This site on a flavin reductase family protein poses a mixed chemical problem: a binder has to cover aromatic and aliphatic side chains while also accommodating charged residues, histidines and exposed backbone. The binder here is a helical miniprotein of 81 residues. All structures and changes in binding below come from computation, not from measurement.

Target sequence: MNHENGFISPAPAAEFRAAMAEVCTPISVVTTVEDGRPYGTTVSAFLSLSMTPPMVLVSLGKQSHLLEVMRRTSAFGLNVLATGQSEFALHFGTKAPDKFSGIDWSYECGSARLPGVAVWVAGTVDTFVEGGDHVLMLGNVAAADTTELAPLTYHAHAFGTHHRFAEAS

Starting binder: GVFDYVFEFLRLNSEFDRAGRKDEDLKARLYEALRKIGIAGGSEKTEEFLERLKKVLSNNEDPYPVFQELADDIGFDTDFF

Predicted starting complex, target first:
């Protein structure tokens, strides 16, 4: 309920969570490398920020270990997952130590590229901006690579993919 | 696996919220789903979380914070989910 003096009360947390669950999102693993060691976490809160210059925005929780490391490395990799990679989404969404053990990642443009991703974008950190309980990483893009793979999506607590409307044959 | 139970709990909670948090069948299913998460995730505090969940559900309150604490205890980040 709003105050008579123009204050607006925040939406209840449960209503906000329910609403965001209905927003279909792509899924990424954001990475960085410090002293040869890769770090990464699953992120759905990313977007294309700017074309001139080319920039992305990634939202990371204030308590994120990846954020702590990234403040030192100033480098990022954005690994947009392909439809067959739901196991990566789950795995990198844990707090397990050494998440990269057994994964054939490669060092590219200062960060860790996961095998088989639908989109790879990498570069350097421009700035960090506070946003509630999160920090926004604004990144300058130095490399971008795409594939023909369909993207992994998350909607209503289920993994999915993008299906184009049927084409006439 | 533990993630199947996590998704089950989250979908049940969405339904529970839409039903006004008073549906007794959904409460029972939420309780069982959280029990499965705690057992499969190896939480030594599973019974503690279930007691808190039972109290929260009896008050027709949002069970999500109890889930979030259990998830933290078994080592996964609910920020994505």
């Amino acid at each position: 309920m709003n105050h008579e003096n123009g204050f607006i009360s925040p939406a209840p947390a449960a209503e906000f969570r329910a609403a965001m669950a209905e927003v279909c999102t792509p899924i990424s693993v954001v990475t960085t490398v410090e002293d040869g060691r890769p770090y990464g976490t699953t992120v759905s809160a990313f977007l294309s920020l700017s074309m001139t210059p080319p920039m992305v925005l990634v939202s990371l929780g204030k308590q994120s270990h990846l954020l702590e490391v990234m403040r030192r490395t100033s480098a990022f990799g954005l690994n947009v997952l392909a439809t067959g990679q739901s196991e990566f989404a789950l795995h990198f969404g844990t707090k397990a130590p050494d998440k990269f053990s057994g994964i054939d990642w490669s060092y590219e443009c200062g960060s860790a590229r996961l095998p088989g991703v639908a989109v790879w974008v990498a570069g350097t950190v421009d700035t960090f901006v506070e946003g509630g309980d999160h920090v926004l990483m604004l990144g300058n893009v130095a490399a971008a690579d795409t594939t023909e793979l369909a993207p992994l999506t998350y909607h209503a607590h289920a993994f999915g993919t993008h299906h184009r409307f049927a084409e006439a044959s | 696996g533990v993630f199947d139970y996590v998704f089950e709990f989250l979908r049940l909670n969405s339904e529970f919220d839409r039903a006004g948090r008073k549906d007794e069948d959904l409460k029972a299913r939420l309780y069982e789903a959280l029990r499965k998460i705690g057992i499969a995730g190896g939480s030594e505090k599973t019974e503690e979380f279930l007691e808190r969940l039972k109290k929260v559900l009896s008050n027709n309150e949002d069970p999500y914070p109890v889930f979030q604490e259990l998830a933290d205890d078994i080592g996964f980040d609910t920020d994505f989910f």

Each mutant is built on and compared with the current lead, which at first is the starting binder. Substitutions are always in the binder.

D to N at position 62 ranks far worse. The loop residue D62 forms a salt bridge with target R17, and the mutant has no reliably modelled binding mode. Since N is similar in size but neutral, the lost charge is the likely cause.

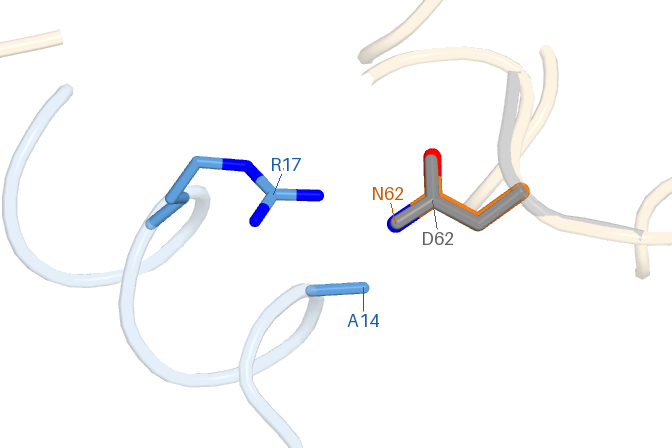
D to N at position 62, overlaid on the earlier pose, with the old side chain gray, the new one orange, and target A14 and R17 blue. Dashes in these pictures mark polar contacts in a single prediction; a bond that most other predictions lack is treated as absent in the text.

With R to H at position 11, the ranking hardly moves. Both side chains, in helix 1, lie against target H157 and hydrogen bond to its backbone, so they appear to do the same job. R11 stays.

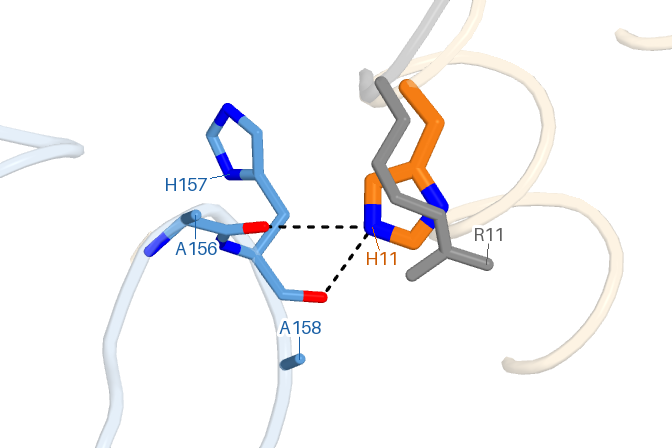
R to H at position 11, with target A156, H157 and A158.

Combining D to E at position 62 with F to Y at position 81 sharply decreases predicted affinity. In the current lead, D62 pairs with target R17, and the terminal F81 rests on target L90 and Y154. The mutant cannot be placed with confidence, so contacts cannot tell us whether the longer acid or the added hydroxyl is responsible.

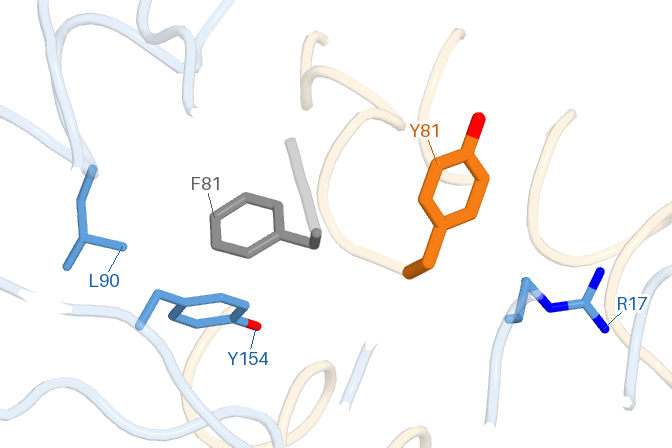
F to Y at position 81, overlaid on the earlier pose, with target R17, L90 and Y154.

S to D at position 14 plus F to I at position 76 ranks better. In helix 1, D14 keeps the hydrogen bond to target H157 and adds contact with target A18. The loop residue I76 only grazes target G93 and T94, whereas F76 sat against T94. Elsewhere, binder F3 reaches target T94 and binder D17 meets target A14, while binder F81 leaves target L90. A carboxylate may suit the histidine better than a hydroxyl does, but neither substitution is tested alone. Both go into the current lead.

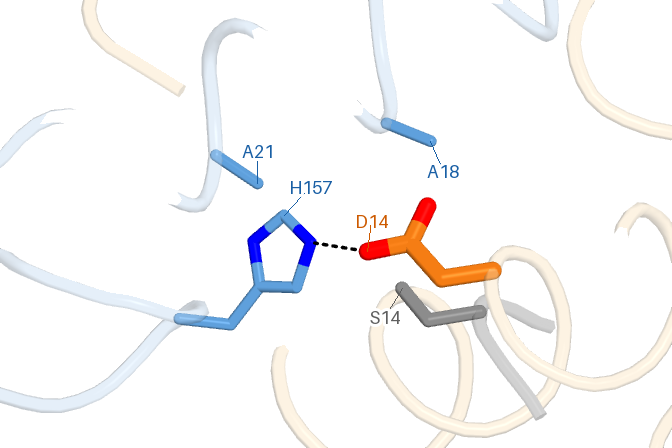
S to D at position 14, with target A18, A21 and H157.

The mutant with D to Q at position 14 and F to R at position 81 is far inferior by the score. Q14 hydrogen bonds to target E22 instead of H157, though it lies against target A156 and H157. R81 trades light contact with target Y154 and H157 for target H134. The binder shifts, gaining interactions that include a salt bridge from its R18 to target E22, but losing the one from its D72 to target K95. The new arrangement apparently does not repay what it disrupts.

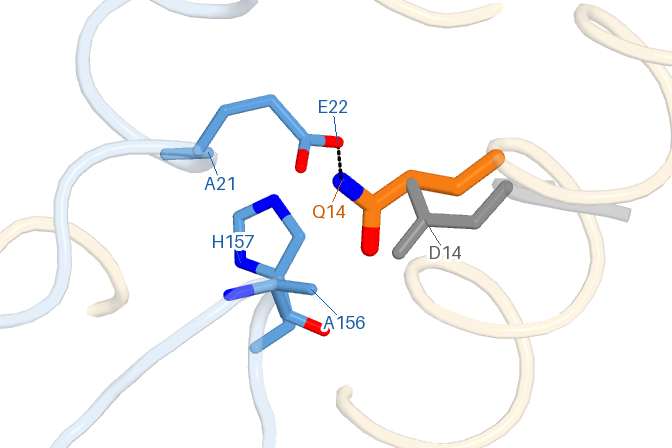
D to Q at position 14, with the old binder overlaid on the new pose beside target A21, E22, A156 and H157.

Y to Q at position 64 together with F to Q at position 80 ranks far worse. Y64, in helix 4, leans on target R17, and F80, in the tail, nestles among target I27, T42, Y154 and F159. No trustworthy pose emerges for the mutant, plausibly because polar amides replace those ring surfaces poorly.

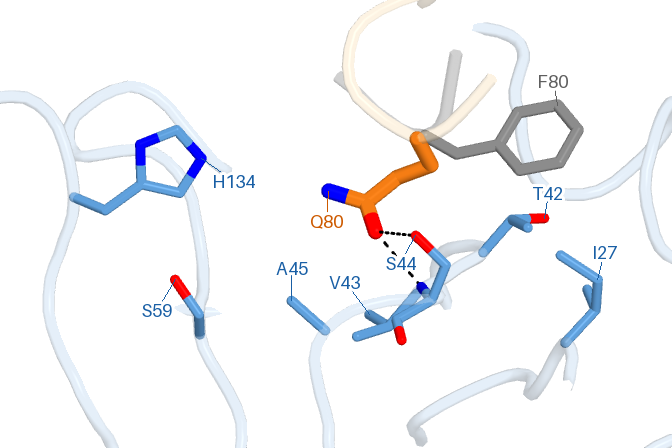
F to Q at position 80, with target residues including I27, T42, S44 and H134.

For L to H at position 10 with D to H at position 79, predicted affinity decreases. H10 touches target H157 as L10 did. In the tail, D79 hydrogen bonds to the backbone of target G61, whereas H79 bonds to and rests on target H134. The tail gains some other contacts, but binder F80 loses target F159, and helix 1 loses target A14 and A18. Those losses may explain the result, though either substitution could cause them.

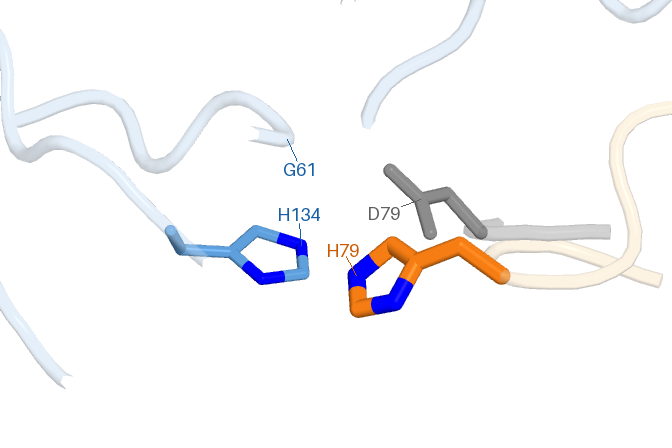
D to H at position 79, with target G61 and H134.

D to T at position 17 increases predicted affinity. This helix 1 residue keeps its contact with target A14 and now also meets target E15. Binder R21 gains a salt bridge to that glutamate, and binder D62 settles against target A14. Removing a negative charge near target E15 probably relieves repulsion. T17 is carried forward.

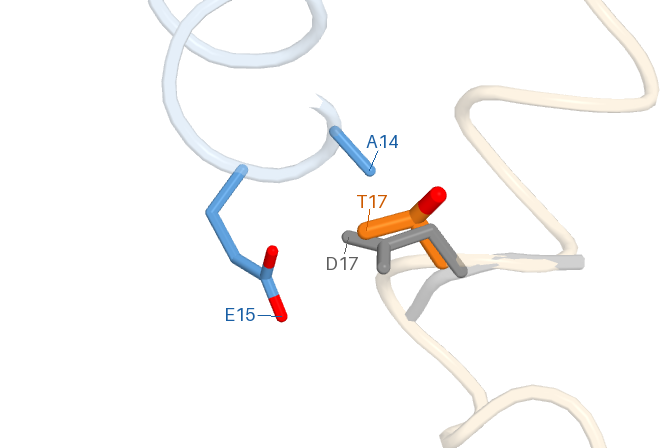
D to T at position 17, with target A14 and E15.

Pairing R to F at position 11 with N to I at position 13 gives roughly a tie. F11 loses the hydrogen bond to the target H157 backbone and only brushes target A156 and H157, while I13, like N13, scarcely reaches target R17. New bonds from binder R18 to target E22 and the target A18 backbone may compensate. The current lead is unchanged.

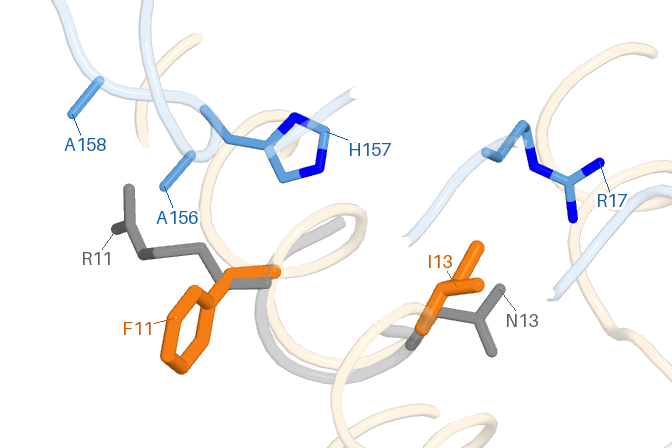
R to F at position 11 and N to I at position 13, with target R17, A156, H157 and A158.

D to P at position 77 plus D to R at position 79 ranks far worse. P77 touches target G93 and T94 but lacks the backbone hydrogen bond that D77 makes to G93. The backbone bond from binder G75 to target K95 also goes, as does contact between binder F3 and target T94. R79 loses the hydrogen bond that D79 makes to target H134 in the current lead. Proline has no amide hydrogen and restricts the loop, which could spoil the backbone pairing, but the charge reversal may contribute too.

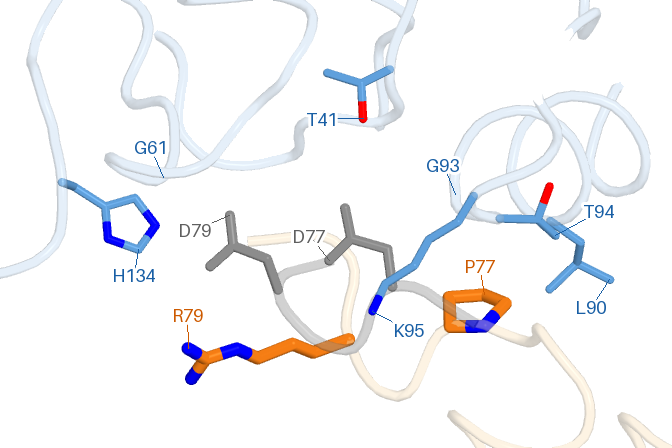
D to P at position 77 and D to R at position 79, with target residues including G93, T94, K95 and H134.

With F to Y at position 7 and D to E at position 62, predicted affinity decreases steeply. Y7, in helix 1, still sits against target L90, Y154 and F159, and E62 retains target A14 and the salt bridge to target R17, so the contacts do not explain the drop. Both mutants containing E62 fare badly, which casts suspicion on the longer acid without isolating it.

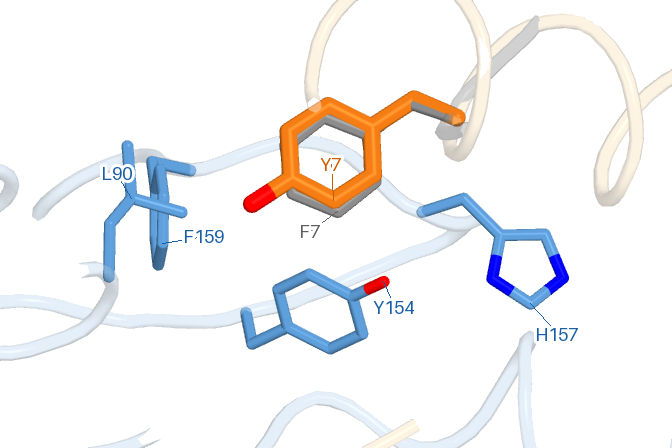
F to Y at position 7, with target L90, Y154, H157 and F159.

R to G at position 18 leaves predicted affinity about level. R18, in helix 1, only skims target E22, and G18 makes no lasting contact, so there seems to be little to lose. R18 is kept.

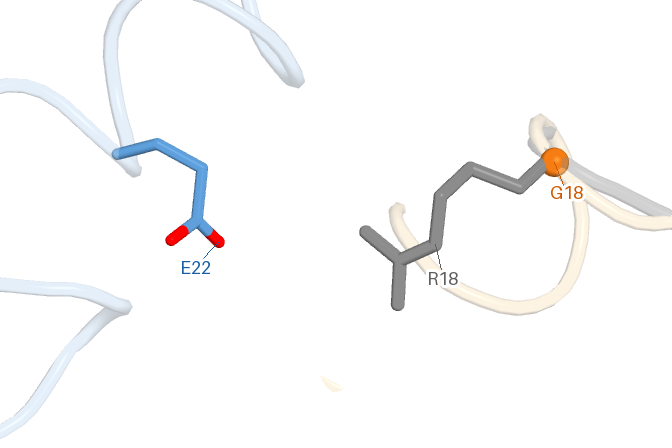
R to G at position 18, with target E22.

On its own, Y to Q at position 64 is inferior by the score. Q64 still contacts target R17 and even adds a hydrogen bond to it, suggesting that a broad ring against the arginine is worth more. The penalty is smaller than when F80 changes too, which hints that F80 also matters, although the two mutants have different parents.

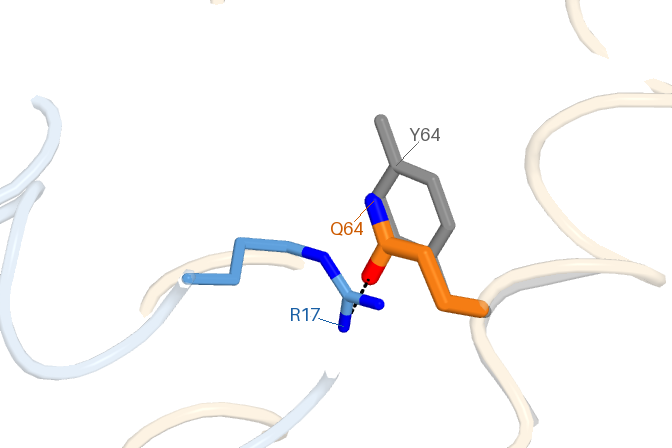
Y to Q at position 64, with target R17.

N to R at position 59 makes no real difference to the ranking. Neither side chain at this helix 3 position holds a contact with the target, and N59 remains.

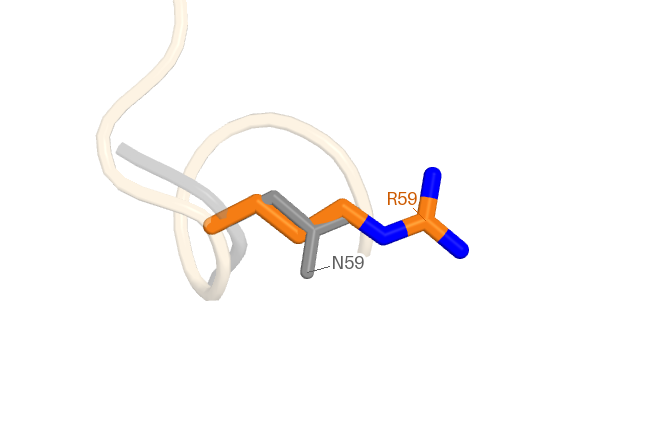
N to R at position 59, with no target residue near enough to draw.

Changing F to M at position 3 ranks worse. F3, in helix 1, spans target L90 and T94, while M3 reaches only L90. Both are hydrophobic, so the breadth of the ring is probably what counts.

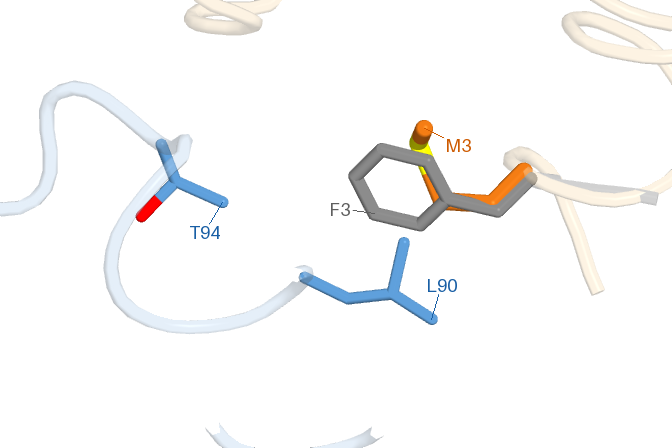
F to M at position 3, with target L90 and T94.

N to Q at position 13 with V to L at position 66 is on a par with the current lead. Position 13 stays at the fringe of target R17, and position 66, in helix 4, has no persistent target contact either way. Binder R18 again bonds to target E22 and the target A18 backbone, with no evident net benefit. Neither substitution is kept.

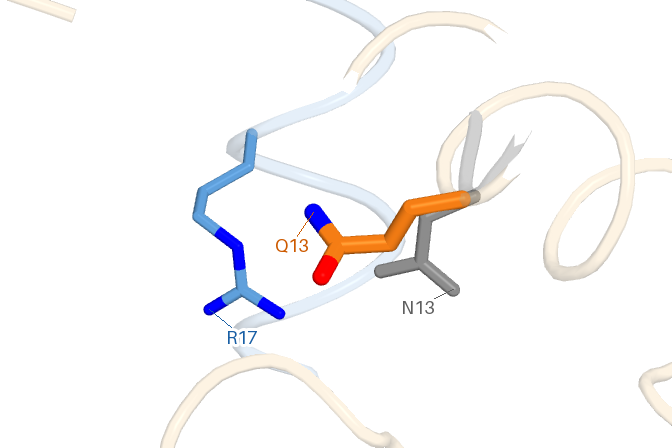
N to Q at position 13, with target R17.

R to Q at position 11 alongside I to H at position 76 decreases predicted affinity. Q11 preserves the interactions with target H157 and adds a hydrogen bond to the target A156 backbone. H76, like I76, makes only glancing contact around target G93 and K95. Binder F3 loses target T94, a possible cause that echoes the M3 mutant, but it cannot be assigned to either substitution.

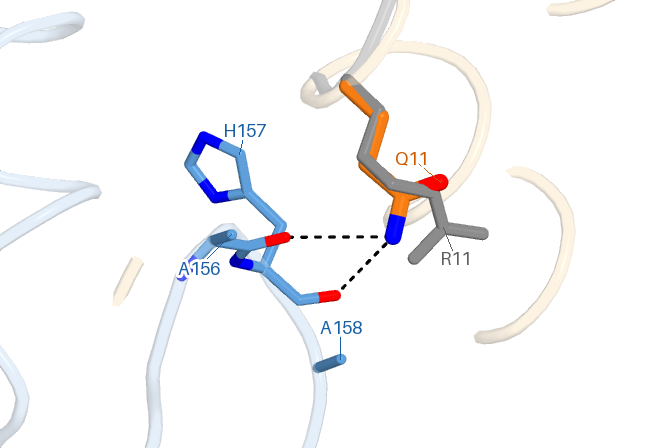
R to Q at position 11, with target A156, H157 and A158.

F to W at position 80 combined with F to L at position 81 is superior by the score. W80 keeps target T42, Y154 and F159, gives up I27, and adds L90 and G93. Where F81 only brushed target Y154 and H157, L81 hydrogen bonds to Y154 through its backbone. The larger indole may fill this hydrophobic patch better while a smaller neighbor lets the tail settle, though their effects are not separated. Both substitutions are kept.

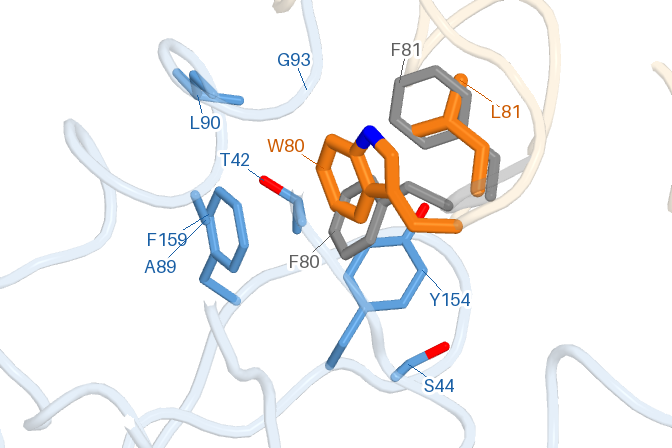
F to W at position 80 and F to L at position 81, with target residues including T42, L90, G93, Y154 and F159.

That mutant is the best design overall. It differs from the start by D14, T17, I76, W80 and L81, ranks far better than it, and has a confidently predicted interface.

Final binder: GVFDYVFEFLRLNDEFTRAGRKDEDLKARLYEALRKIGIAGGSEKTEEFLERLKKVLSNNEDPYPVFQELADDIGIDTDWL

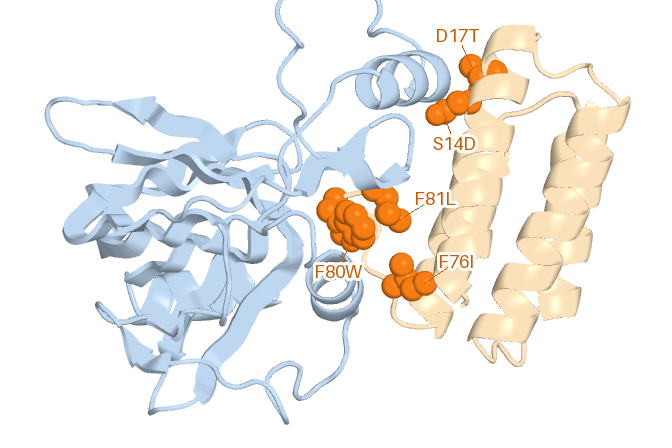
The whole final complex, with the target pale blue, the binder pale orange, and side chains that differ from the start as orange spheres.

For this target, the predictions favor aromatic cover of the patch around its L90, Y154 and F159, supplied by binder F3, F7 and W80, with F3 also reaching target T94 and W80 accompanied by L81. At target R17, they favor a short acid at binder position 62 and an aromatic ring at 64. Binder L10, R11 and D14 gather around target H157, and a neutral T at binder position 17 does better than an acid beside target E15. The favored design also keeps the salt bridge from binder D72 to target K95, and the backbone pairing of binder G75 and D77 with target K95 and G93.

Binder positions 11, 13, 18, 59 and 66 appear to tolerate some change. The predictions argue against neutralizing D62 or removing the rings at positions 3 and 64. On the less certain evidence of paired substitutions, they also discourage E at 62, Y at 7, Q at 14 or 80, P at 77, and R at 79 or 81.